Editing an antibody Fv against a DUF5611 protein

The target is a DUF5611 domain-containing protein from Thermoplasmatales.

Target sequence: MVRDYPVKRNFKTDLETLLSKCRTYDPEANARDGHIFMSVPGLKRIEIYAEGKKIFVTTETDTGYREPEKTVKIYNALIEDLTGYSAKERKKMLTK

Starting heavy (HC) and light (LC) chains, each numbered sequentially: VH: QVQLVQSGAEVKKPGSSVKVSCKASGYTFDIEIINWVRQAPGQGLEWMGRVDGFNRQTDYAEKFKKRVTITADKSTSTAYMELSSLRSEDTAVYYCARNLAFSYSLDYWGQGTLVTVSS VL: EIVLTQSPDFQSVTPKEKVTITCSANSAVESVYWYQQKPDQSPKLWVHGNTELESGVPSRFSGSGSGTDFTLTINSLEAEDAATYYCHHSDESSQTFGGGTKVEIK

A model of the two together, with the target as the first chain:
Amino acid sequence: MVRDYPVKRNFKTDLETLLSKCRTYDPEANARDGHIFMSVPGLKRIEIYAEGKKIFVTTETDTGYREPEKTVKIYNALIEDLTGYSAKERKKMLTK
Amino acid sequence: QVQLVQSGAEVKKPGSSVKVSCKASGYTFDIEIINWVRQAPGQGLEWMGRVDGFNRQTDYAEKFKKRVTITADKSTSTAYMELSSLRSEDTAVYYCARNLAFSYSLDYWGQGTLVTVSS
Amino acid sequence: EIVLTQSPDFQSVTPKEKVTITCSANSAVESVYWYQQKPDQSPKLWVHGNTELESGVPSRFSGSGSGTDFTLTINSLEAEDAATYYCHHSDESSQTFGGGTKVEIK
């Protein structure tokens, strides 16, 4: 799955800032060639990079994971921390 | 609570097209995917394709790729499936079903839309 | 392309007896999903992630398997379990259903 998300004006998108936030979800999160690689329960792999005021997120699903609703909650929290927009705010932006 | 509500039954002539709607409520649109599955009378389930509600990317089963178009309208939380060049073999109940981006299981299904193709 | 073969196509089973439904993939898959469908109704997600019963599914149901071979079991068949059961595989590139197994009460 590939998604892109706008970042709030006052949020920094440099690699070091993004990686620091990612490490609160996955202490083993690492960066390579300007891209961040991490995992959370239910997602084997998450790849993140920034371009301008957007982040681009690619995910690989763990299809055997038992609690996908928890995965959604963790993912939404991660995207909010990186971008400054909640899932509800992002939904409103899509409907404009 | 998630709900999928489909448009009503249709009777079509061979060679025409049908467009079935699926309105979703009670969920976050940016991580959910709408699938279309049909079932001919007395037959099994047949996956036709899907649309990502966020970016409108589609995937189609090879069997239907040339005749099916699946779309999504973010402003109304509605997905559409259009099947063209209808034949009698296309008589079936057409279901929409969602999956979360991180699950692939079809956890909520629409009530189904009967499409009858006859002369 | 992944192909799922269900067996048997049909079972007529005495109440309280065990039902076994198999789903075989033509190559290894990480997991399958199971659906229950009663006549004139939409399918319902029954088991996800091979073994996880959906909310409200009775504990007499169990899912198992890995690789190419998956099983849905009803330990003691009840009248309300008469239905058609489908296995399903889905990933980023493929989506397919098994042919279904119809279970009737004898």
């Amino acid at each position: 799955m590939v998604r892109d998300y706008p970042v709030k004006r006052n949020f920094k998108t440099d690699l070091e800032t993004l990686l620091s936030k990612c490490r609160t979800y996955d202490p083993e999160a690492n960066a390579r060639d300007g891209h961040i690689f991490m995992s959370v329960p239910g997602l084997k792999r998450i790849e993140i990079y920034a371009e301008g005021k957007k982040i681009f997120v690619t995910t690989e699903t763990d299809t055997g994971y038992r609690e996908p609703e928890k995965t959604v909650k963790i993912y939404n929290a991660l995207i909010e921390d990186l971008t400054g927009y909640s899932a509800k705010e992002r939904k409103k932006m899509l409907t404009k | 609570q998630v709900q999928l509500v489909q448009s009503g039954a249709e009777v079509k002539k061979p060679g025409s097209s049908v467009k079935v709607s699926c309105k979703a409520s009670g969920y976050t649109f940016d991580i959910e995917i709408i699938n279309w599955v049909r079932q001919a009378p007395g037959q099994g389930l047949e996956w036709m394709g899907r649309v990502d509600g966020f970016n409108r990317q589609t995937d189609y089963a090879e069997k239907f790729k040339k005749r099916v178009t699946i779309t999504a309208d973010k402003s109304t939380s509605t997905a559409y499936m259009e099947l063209s060049s209808l034949r009698s073999e296309d008589t079936a109940v057409y279901y929409c079903a969602r999956n979360l981006a991180f699950s692939y299981s079809l956890d909520y299904w629409g009530q189904g839309t009967l499409v009858t193709v006859s002369s | 392309e992944i192909v799922l073969t269900q067996s048997p196509d049909f079972q007529s089973v005495t109440p309280k007896e065990k039902v076994t439904i198999t789903c075989s993939a033509n190559s290894a898959v990480e997991s399958v999903y199971w659906y229950q469908q009663k006549p004139d109704q939409s399918p319902k997600l029954w088991v996800h992630g091979n073994t996880e019963l959906e909310s409200g599914v009775p504990s007499r149901f169990s899912g198992s398997g890995s690789g190419t071979d998956f099983t849905l079991t009803i330990n003691s068949l009840e009248a309300e379990d008469a239905a058609t059961y489908y296995c399903h595989h889905s990933d980023e590139s493929s989506q397919t259903f098994g042919g279904g197994t119809k279970v009737e009460i004898k």

All structures and outcomes here are computed predictions, not measurements, so real binding may differ.

Step 1. I'd call D to Q at HC position 30 neutral for predicted binding. In CDR-H1, D30 only grazes target R3, R90 and L94. Q30 hydrogen-bonds to the target's A87 backbone and rests against K91, but contacts made by HC A101 and LC H48 disappear, perhaps offsetting the gain. The starting design stays.

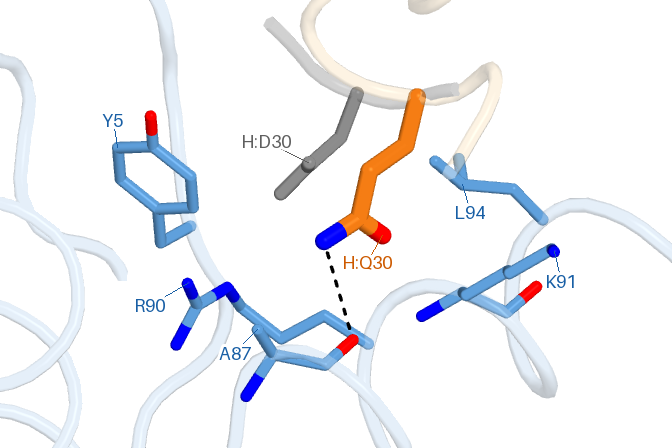
HC D to Q at position 30 near target A87 and K91, with the old side chain gray, the new orange and target residues blue. Only one of the repeated predictions is pictured each time, with dashes for its possible hydrogen bonds; the text follows the consensus of the predictions, so the two can differ.

Step 2. D to Q at HC position 52 with S to M at HC position 103 is predicted to be strongly unfavorable. The model cannot place this variant reliably. Q gives up the charge that pairs D52 with target R3, and M may crowd the spot where S103 meets target P68. Either could be responsible, and both are dropped.

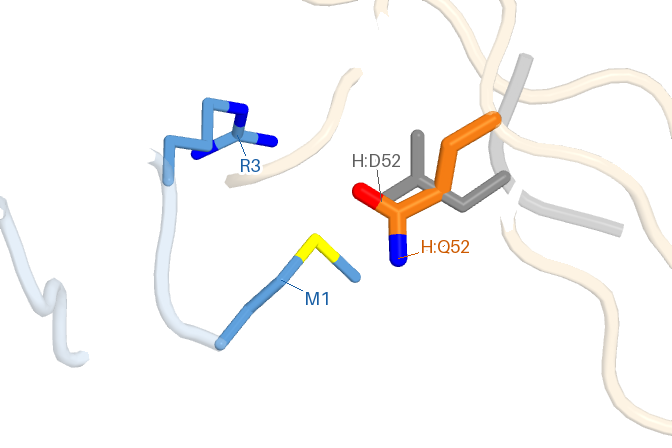
HC D to Q at position 52, with target M1 and R3.

Step 3. N to F at HC position 55 with E to L at LC position 52 greatly favors predicted binding. In CDR-H2, position 55 trades a hydrogen bond to the target's V2 backbone for packing against R3. In CDR-L2, position 52 gives up its salt bridge to target R66 and lies against G64 and R66. Arginine's long stem can suit such nonpolar neighbors.

The binder also shifts: HC F54 moves from target R3 and L94 onto V72 and Y75, HC D30 pairs with target K91, and HC D52 loses its salt bridge. Neither edit can take sole credit, and together they become the best design so far.

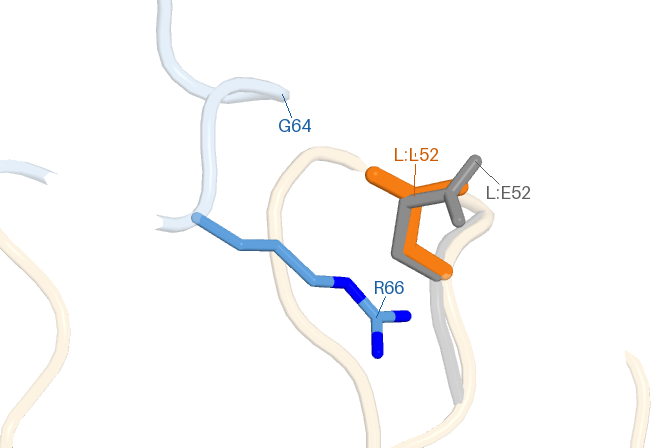
LC E to L at position 52 beside target G64 and R66, with the old binder overlaid on the new pose.

Step 4. I'd call F to Y at HC position 55 with E to D at LC position 92 a heavy loser for predicted binding. No dependable pose emerges. Y adds a hydroxyl to the ring against target R3, while D shortens a CDR-L3 side chain that only brushes target M1. The cause is unclear, and neither edit is kept.

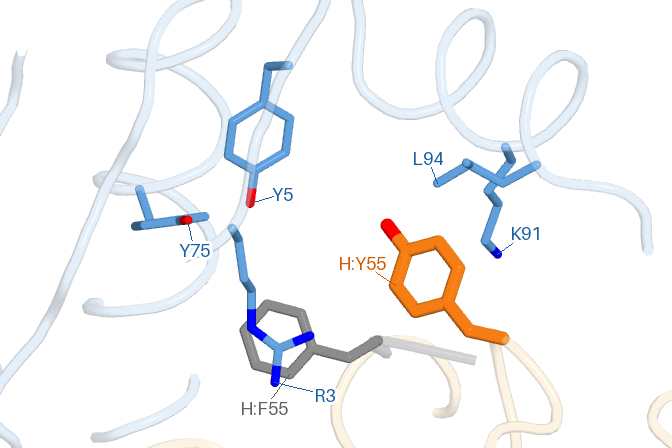
HC F to Y at position 55, overlaid on the earlier pose near target R3 and Y75.

Step 5. F to Q at HC position 54 is strongly unfavorable in the model. F54 sits against V72, Y75 and N76 on a target helix. Q54 lies against target L94 instead, and the shifted binder loses the contacts of HC D30 and F55. This lone edit suggests that the ring anchors the pose, so F54 stays.

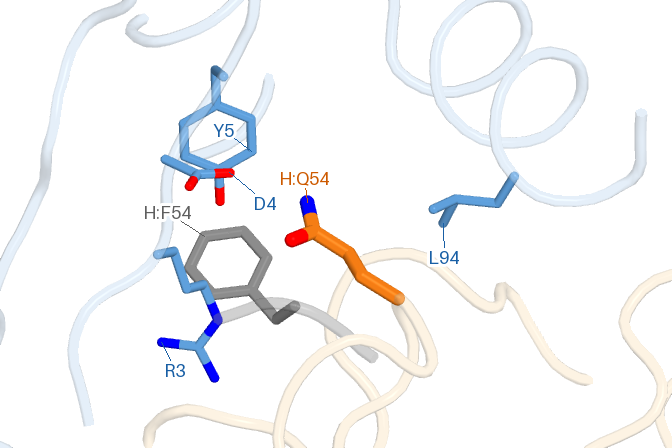
HC F to Q at position 54 near target R3, Y5 and L94, with the old binder overlaid on the new pose.

Step 6. F to Y at HC position 54 with E to R at LC position 92 strongly disfavors predicted binding. The binder's placement becomes uncertain. The hydroxyl may fit poorly against target V72, Y75 and N76, or the reversed charge may be unwelcome near target M1. Both edits are discarded.

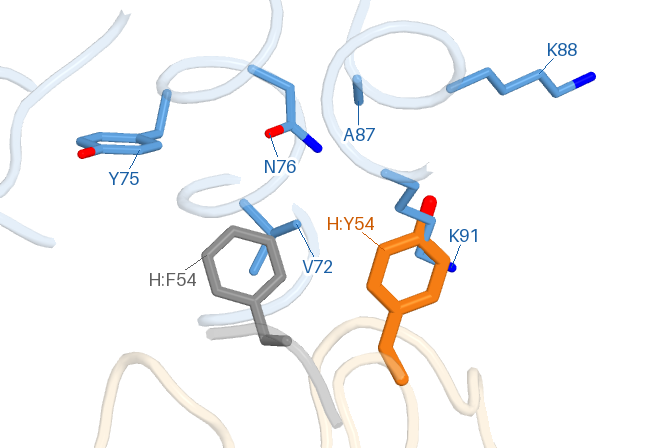
HC F to Y at position 54, overlaid on the earlier pose near target V72, Y75 and N76.

Step 7. I'd call L to R at HC position 100 with Y to L at HC position 104 a major loser for predicted binding. In CDR-H3, L100 covers target P68 and E69, and Y104 covers T61 and T63. Although R could in principle pair with E69, no reliable pose results. Disturbed packing may explain this, and the original residues stay.

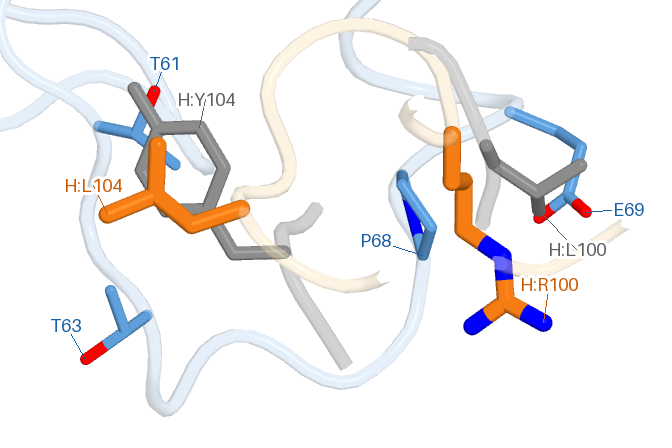
HC L to R at position 100 and Y to L at position 104, with target T61, T63, P68 and E69.

Step 8. G to L at HC position 53 is favorable for predicted binding. Neither residue keeps a steady hold on the target, so contacts do not explain the gain. Replacing flexible glycine might steady the loop carrying HC F54 and F55. This becomes the best design so far.

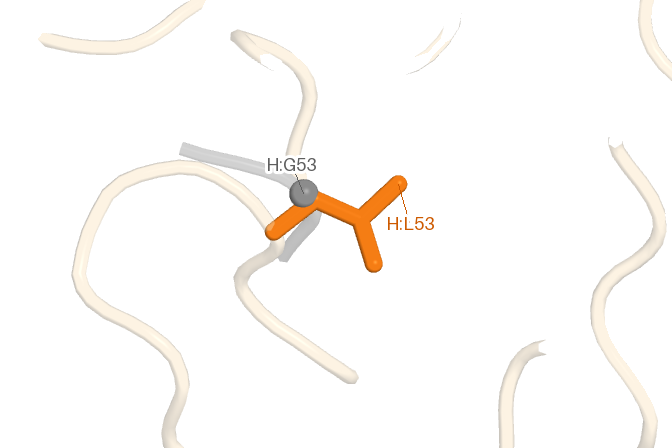
HC G to L at position 53, with no target residue close enough to draw.

Step 9. L to P at HC position 100 with A to M at HC position 101 sharply disfavors predicted binding. P100 lets go of target P68 and E69. M101 reaches target R3 and Y75, where A101 only skimmed P68 and V72, but the binder moves and HC F54 leaves V72 and Y75. The new packing seems a poor exchange, and it is not kept.

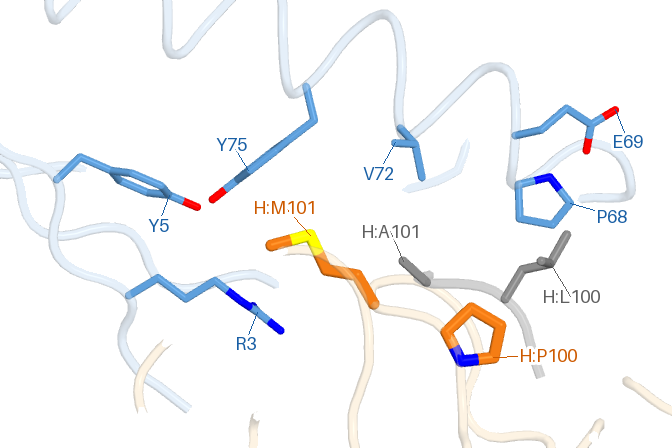
HC L to P at position 100 and A to M at position 101, with target R3, P68, E69 and Y75.

Step 10. I'd call Y to S at LC position 33 a big loser for predicted binding. In CDR-L1, Y33 makes only glancing contact with target T63, and S33 has no steady contact. That difference hardly explains the drop; the ring may instead support neighboring binder loops. Y33 stays.

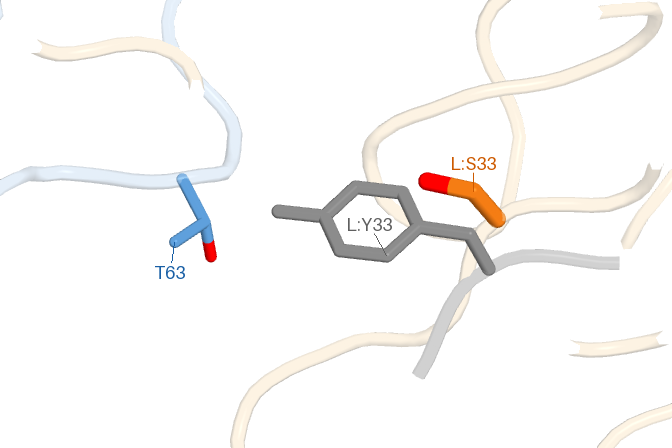
LC Y to S at position 33, with target T63.

Step 11. R to D at HC position 56 has essentially no effect on predicted binding. Both residues lean on target L94. D56 adds a salt bridge to target K91, which also hydrogen-bonds to the HC L53 and F54 backbone, but HC D30 loses its own bridge. K91 apparently just changes partners, and R56 is retained.

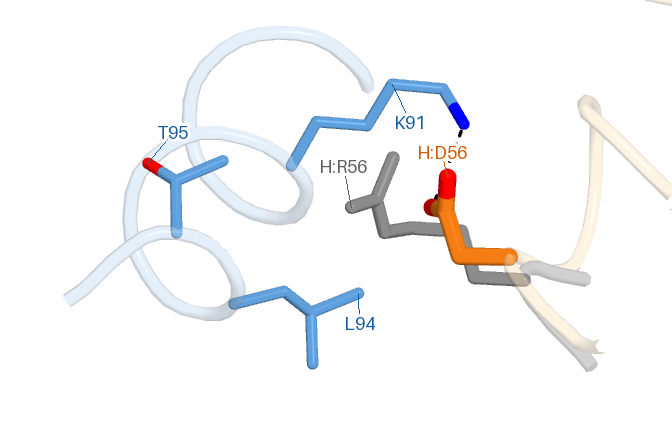
HC R to D at position 56, with target K91, L94 and T95.

Step 12. Y to D at LC position 33 with E to Y at LC position 92 heavily disfavors predicted binding. In the best design so far, E92 forms a salt bridge with target R3; Y92 rests on M1 instead. D33 loses the faint touch on target T63. Step 10 suggests that removing the Y33 ring could be damaging enough alone. Neither edit carries forward.

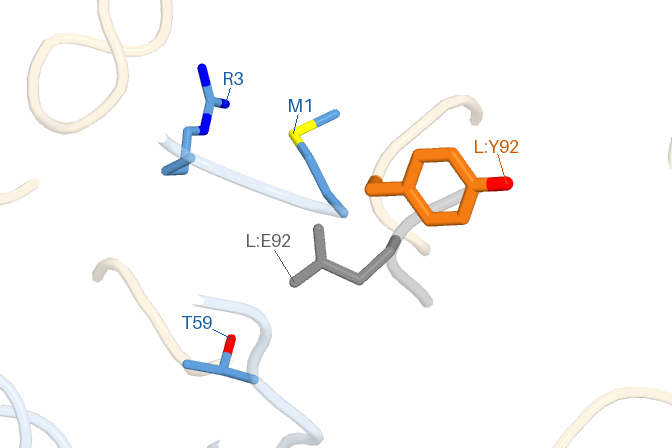
LC E to Y at position 92, with target M1, R3 and T59.

Step 13. I'd call S to R at HC position 103 with E to N at LC position 54 a severe loser for predicted binding. The model settles on no trustworthy pose. N removes the charge that pairs E54 with target R66, and R, like M in step 2, may be too large beside target P68. Both are set aside.

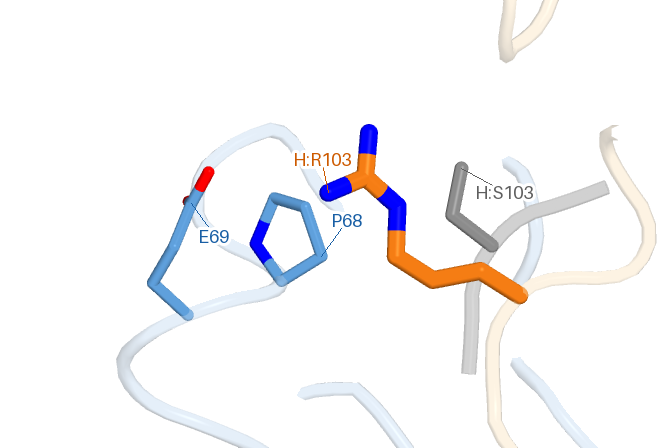
HC S to R at position 103, with target P68 and E69.

Step 14. F to L at HC position 102 with E to Q at LC position 30 is predicted to be very unfavorable. F102 nestles among target L43, T71, V72 and Y75; L102 keeps much of this but exchanges T71 for T59 and T61. Q30 swaps a salt bridge to target K44 for hydrogen bonds to T61 and T63. The pose shifts, again taking HC F54 off V72 and Y75, which may outweigh the new bonds. The pair is dropped.

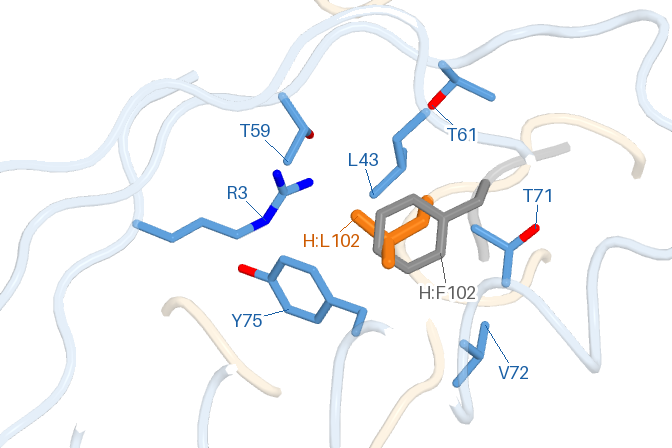
HC F to L at position 102, with target L43, T59, T71, V72 and Y75.

Step 15. F to Q at HC position 55 with R to Q at HC position 56 strongly disfavors predicted binding. F55 now touches target R3 and Y75, whereas Q55 keeps only R3, and Q56 releases target L94. The binder moves and HC F54 loses its seat on the helix. These neighbors may help hold it there, and both stay unchanged.

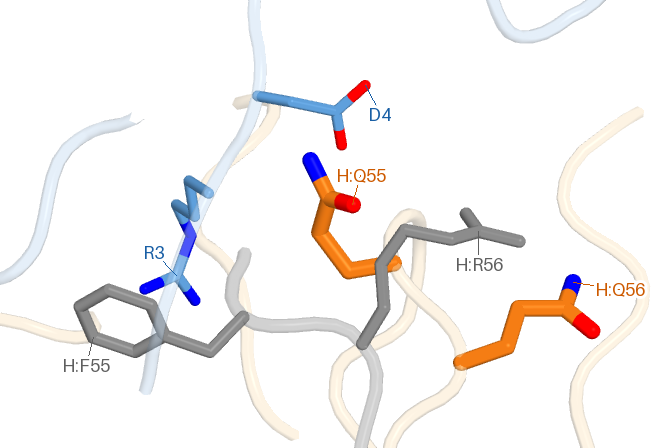
HC F to Q at position 55 and R to Q at position 56 near target R3 and D4, with the old binder overlaid on the new pose.

Step 16. I'd call F to L at HC position 55 with H to F at LC position 48 a substantial loser for predicted binding. The pose is unresolved. L lacks the flat ring that meets target R3 and Y75, and F cannot supply the hydrogen bond from framework H48 to the target's T63 backbone. Either loss may matter, and neither edit is kept.

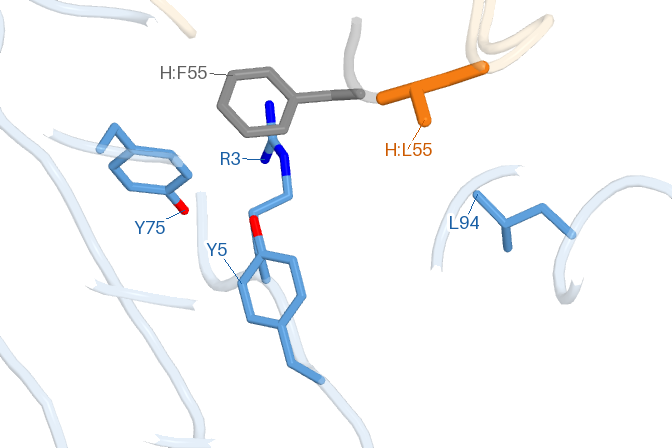
HC F to L at position 55, overlaid on the earlier pose near target R3 and Y75.

Step 17. E to D at LC position 30 leaves predicted binding about the same. The shorter acid keeps both the salt bridge to target K44 and the like-charge approach to E60, suggesting that length matters little here. E30 stays.

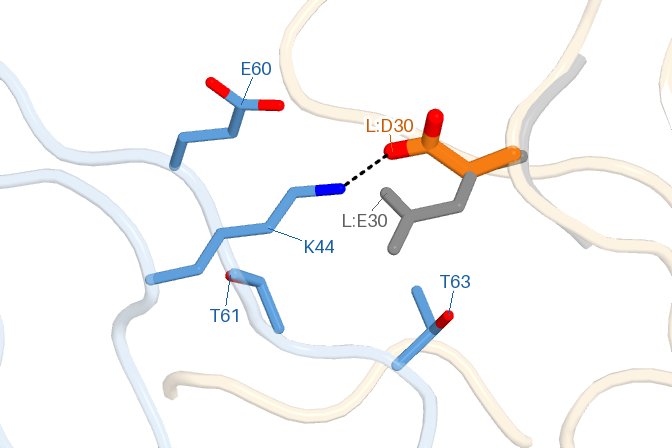
LC E to D at position 30, with target K44 and E60.

The best design overall comes from step 8 and is predicted to bind far better than the start, with a confidently modelled interface. It carries G to L at HC position 53, N to F at HC position 55 and E to L at LC position 52.

Final sequences: VH: QVQLVQSGAEVKKPGSSVKVSCKASGYTFDIEIINWVRQAPGQGLEWMGRVDLFFRQTDYAEKFKKRVTITADKSTSTAYMELSSLRSEDTAVYYCARNLAFSYSLDYWGQGTLVTVSS VL: EIVLTQSPDFQSVTPKEKVTITCSANSAVESVYWYQQKPDQSPKLWVHGNTLLESGVPSRFSGSGSGTDFTLTINSLEAEDAATYYCHHSDESSQTFGGGTKVEIK

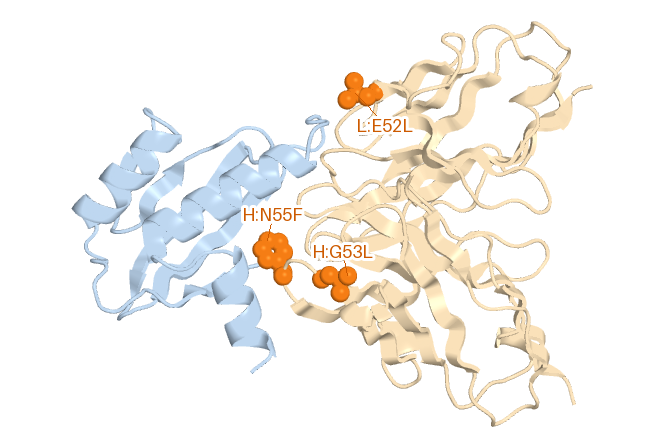
The final complex, with the target pale blue, the binder pale orange and side chains that differ from the start as orange spheres.

The predictions favor phenylalanines gathered around target V72 and Y75. HC F54 has the most direct support, with F55 reaching R3 and F102 reaching L43 and T71. Around them, the preferred design places HC L100 and a small S103 against target P68, HC Y104 against T61 and T63, and LC L52 against G64 and R66. LC H48 hydrogen-bonds to the target's T63 backbone. Most of these preferences rest on paired edits and remain tentative.

Acids meet the target's positive charges: LC E30 or D30 for K44, LC E54 for R66, LC E92 for R3, and HC D30 or D56 for K91. The predictions also favor HC L53 and LC Y33, despite little direct contact. They argue against removing the LC Y33 ring, enlarging HC S103, or gaining new contacts at the price of moving HC F54 off target V72 and Y75.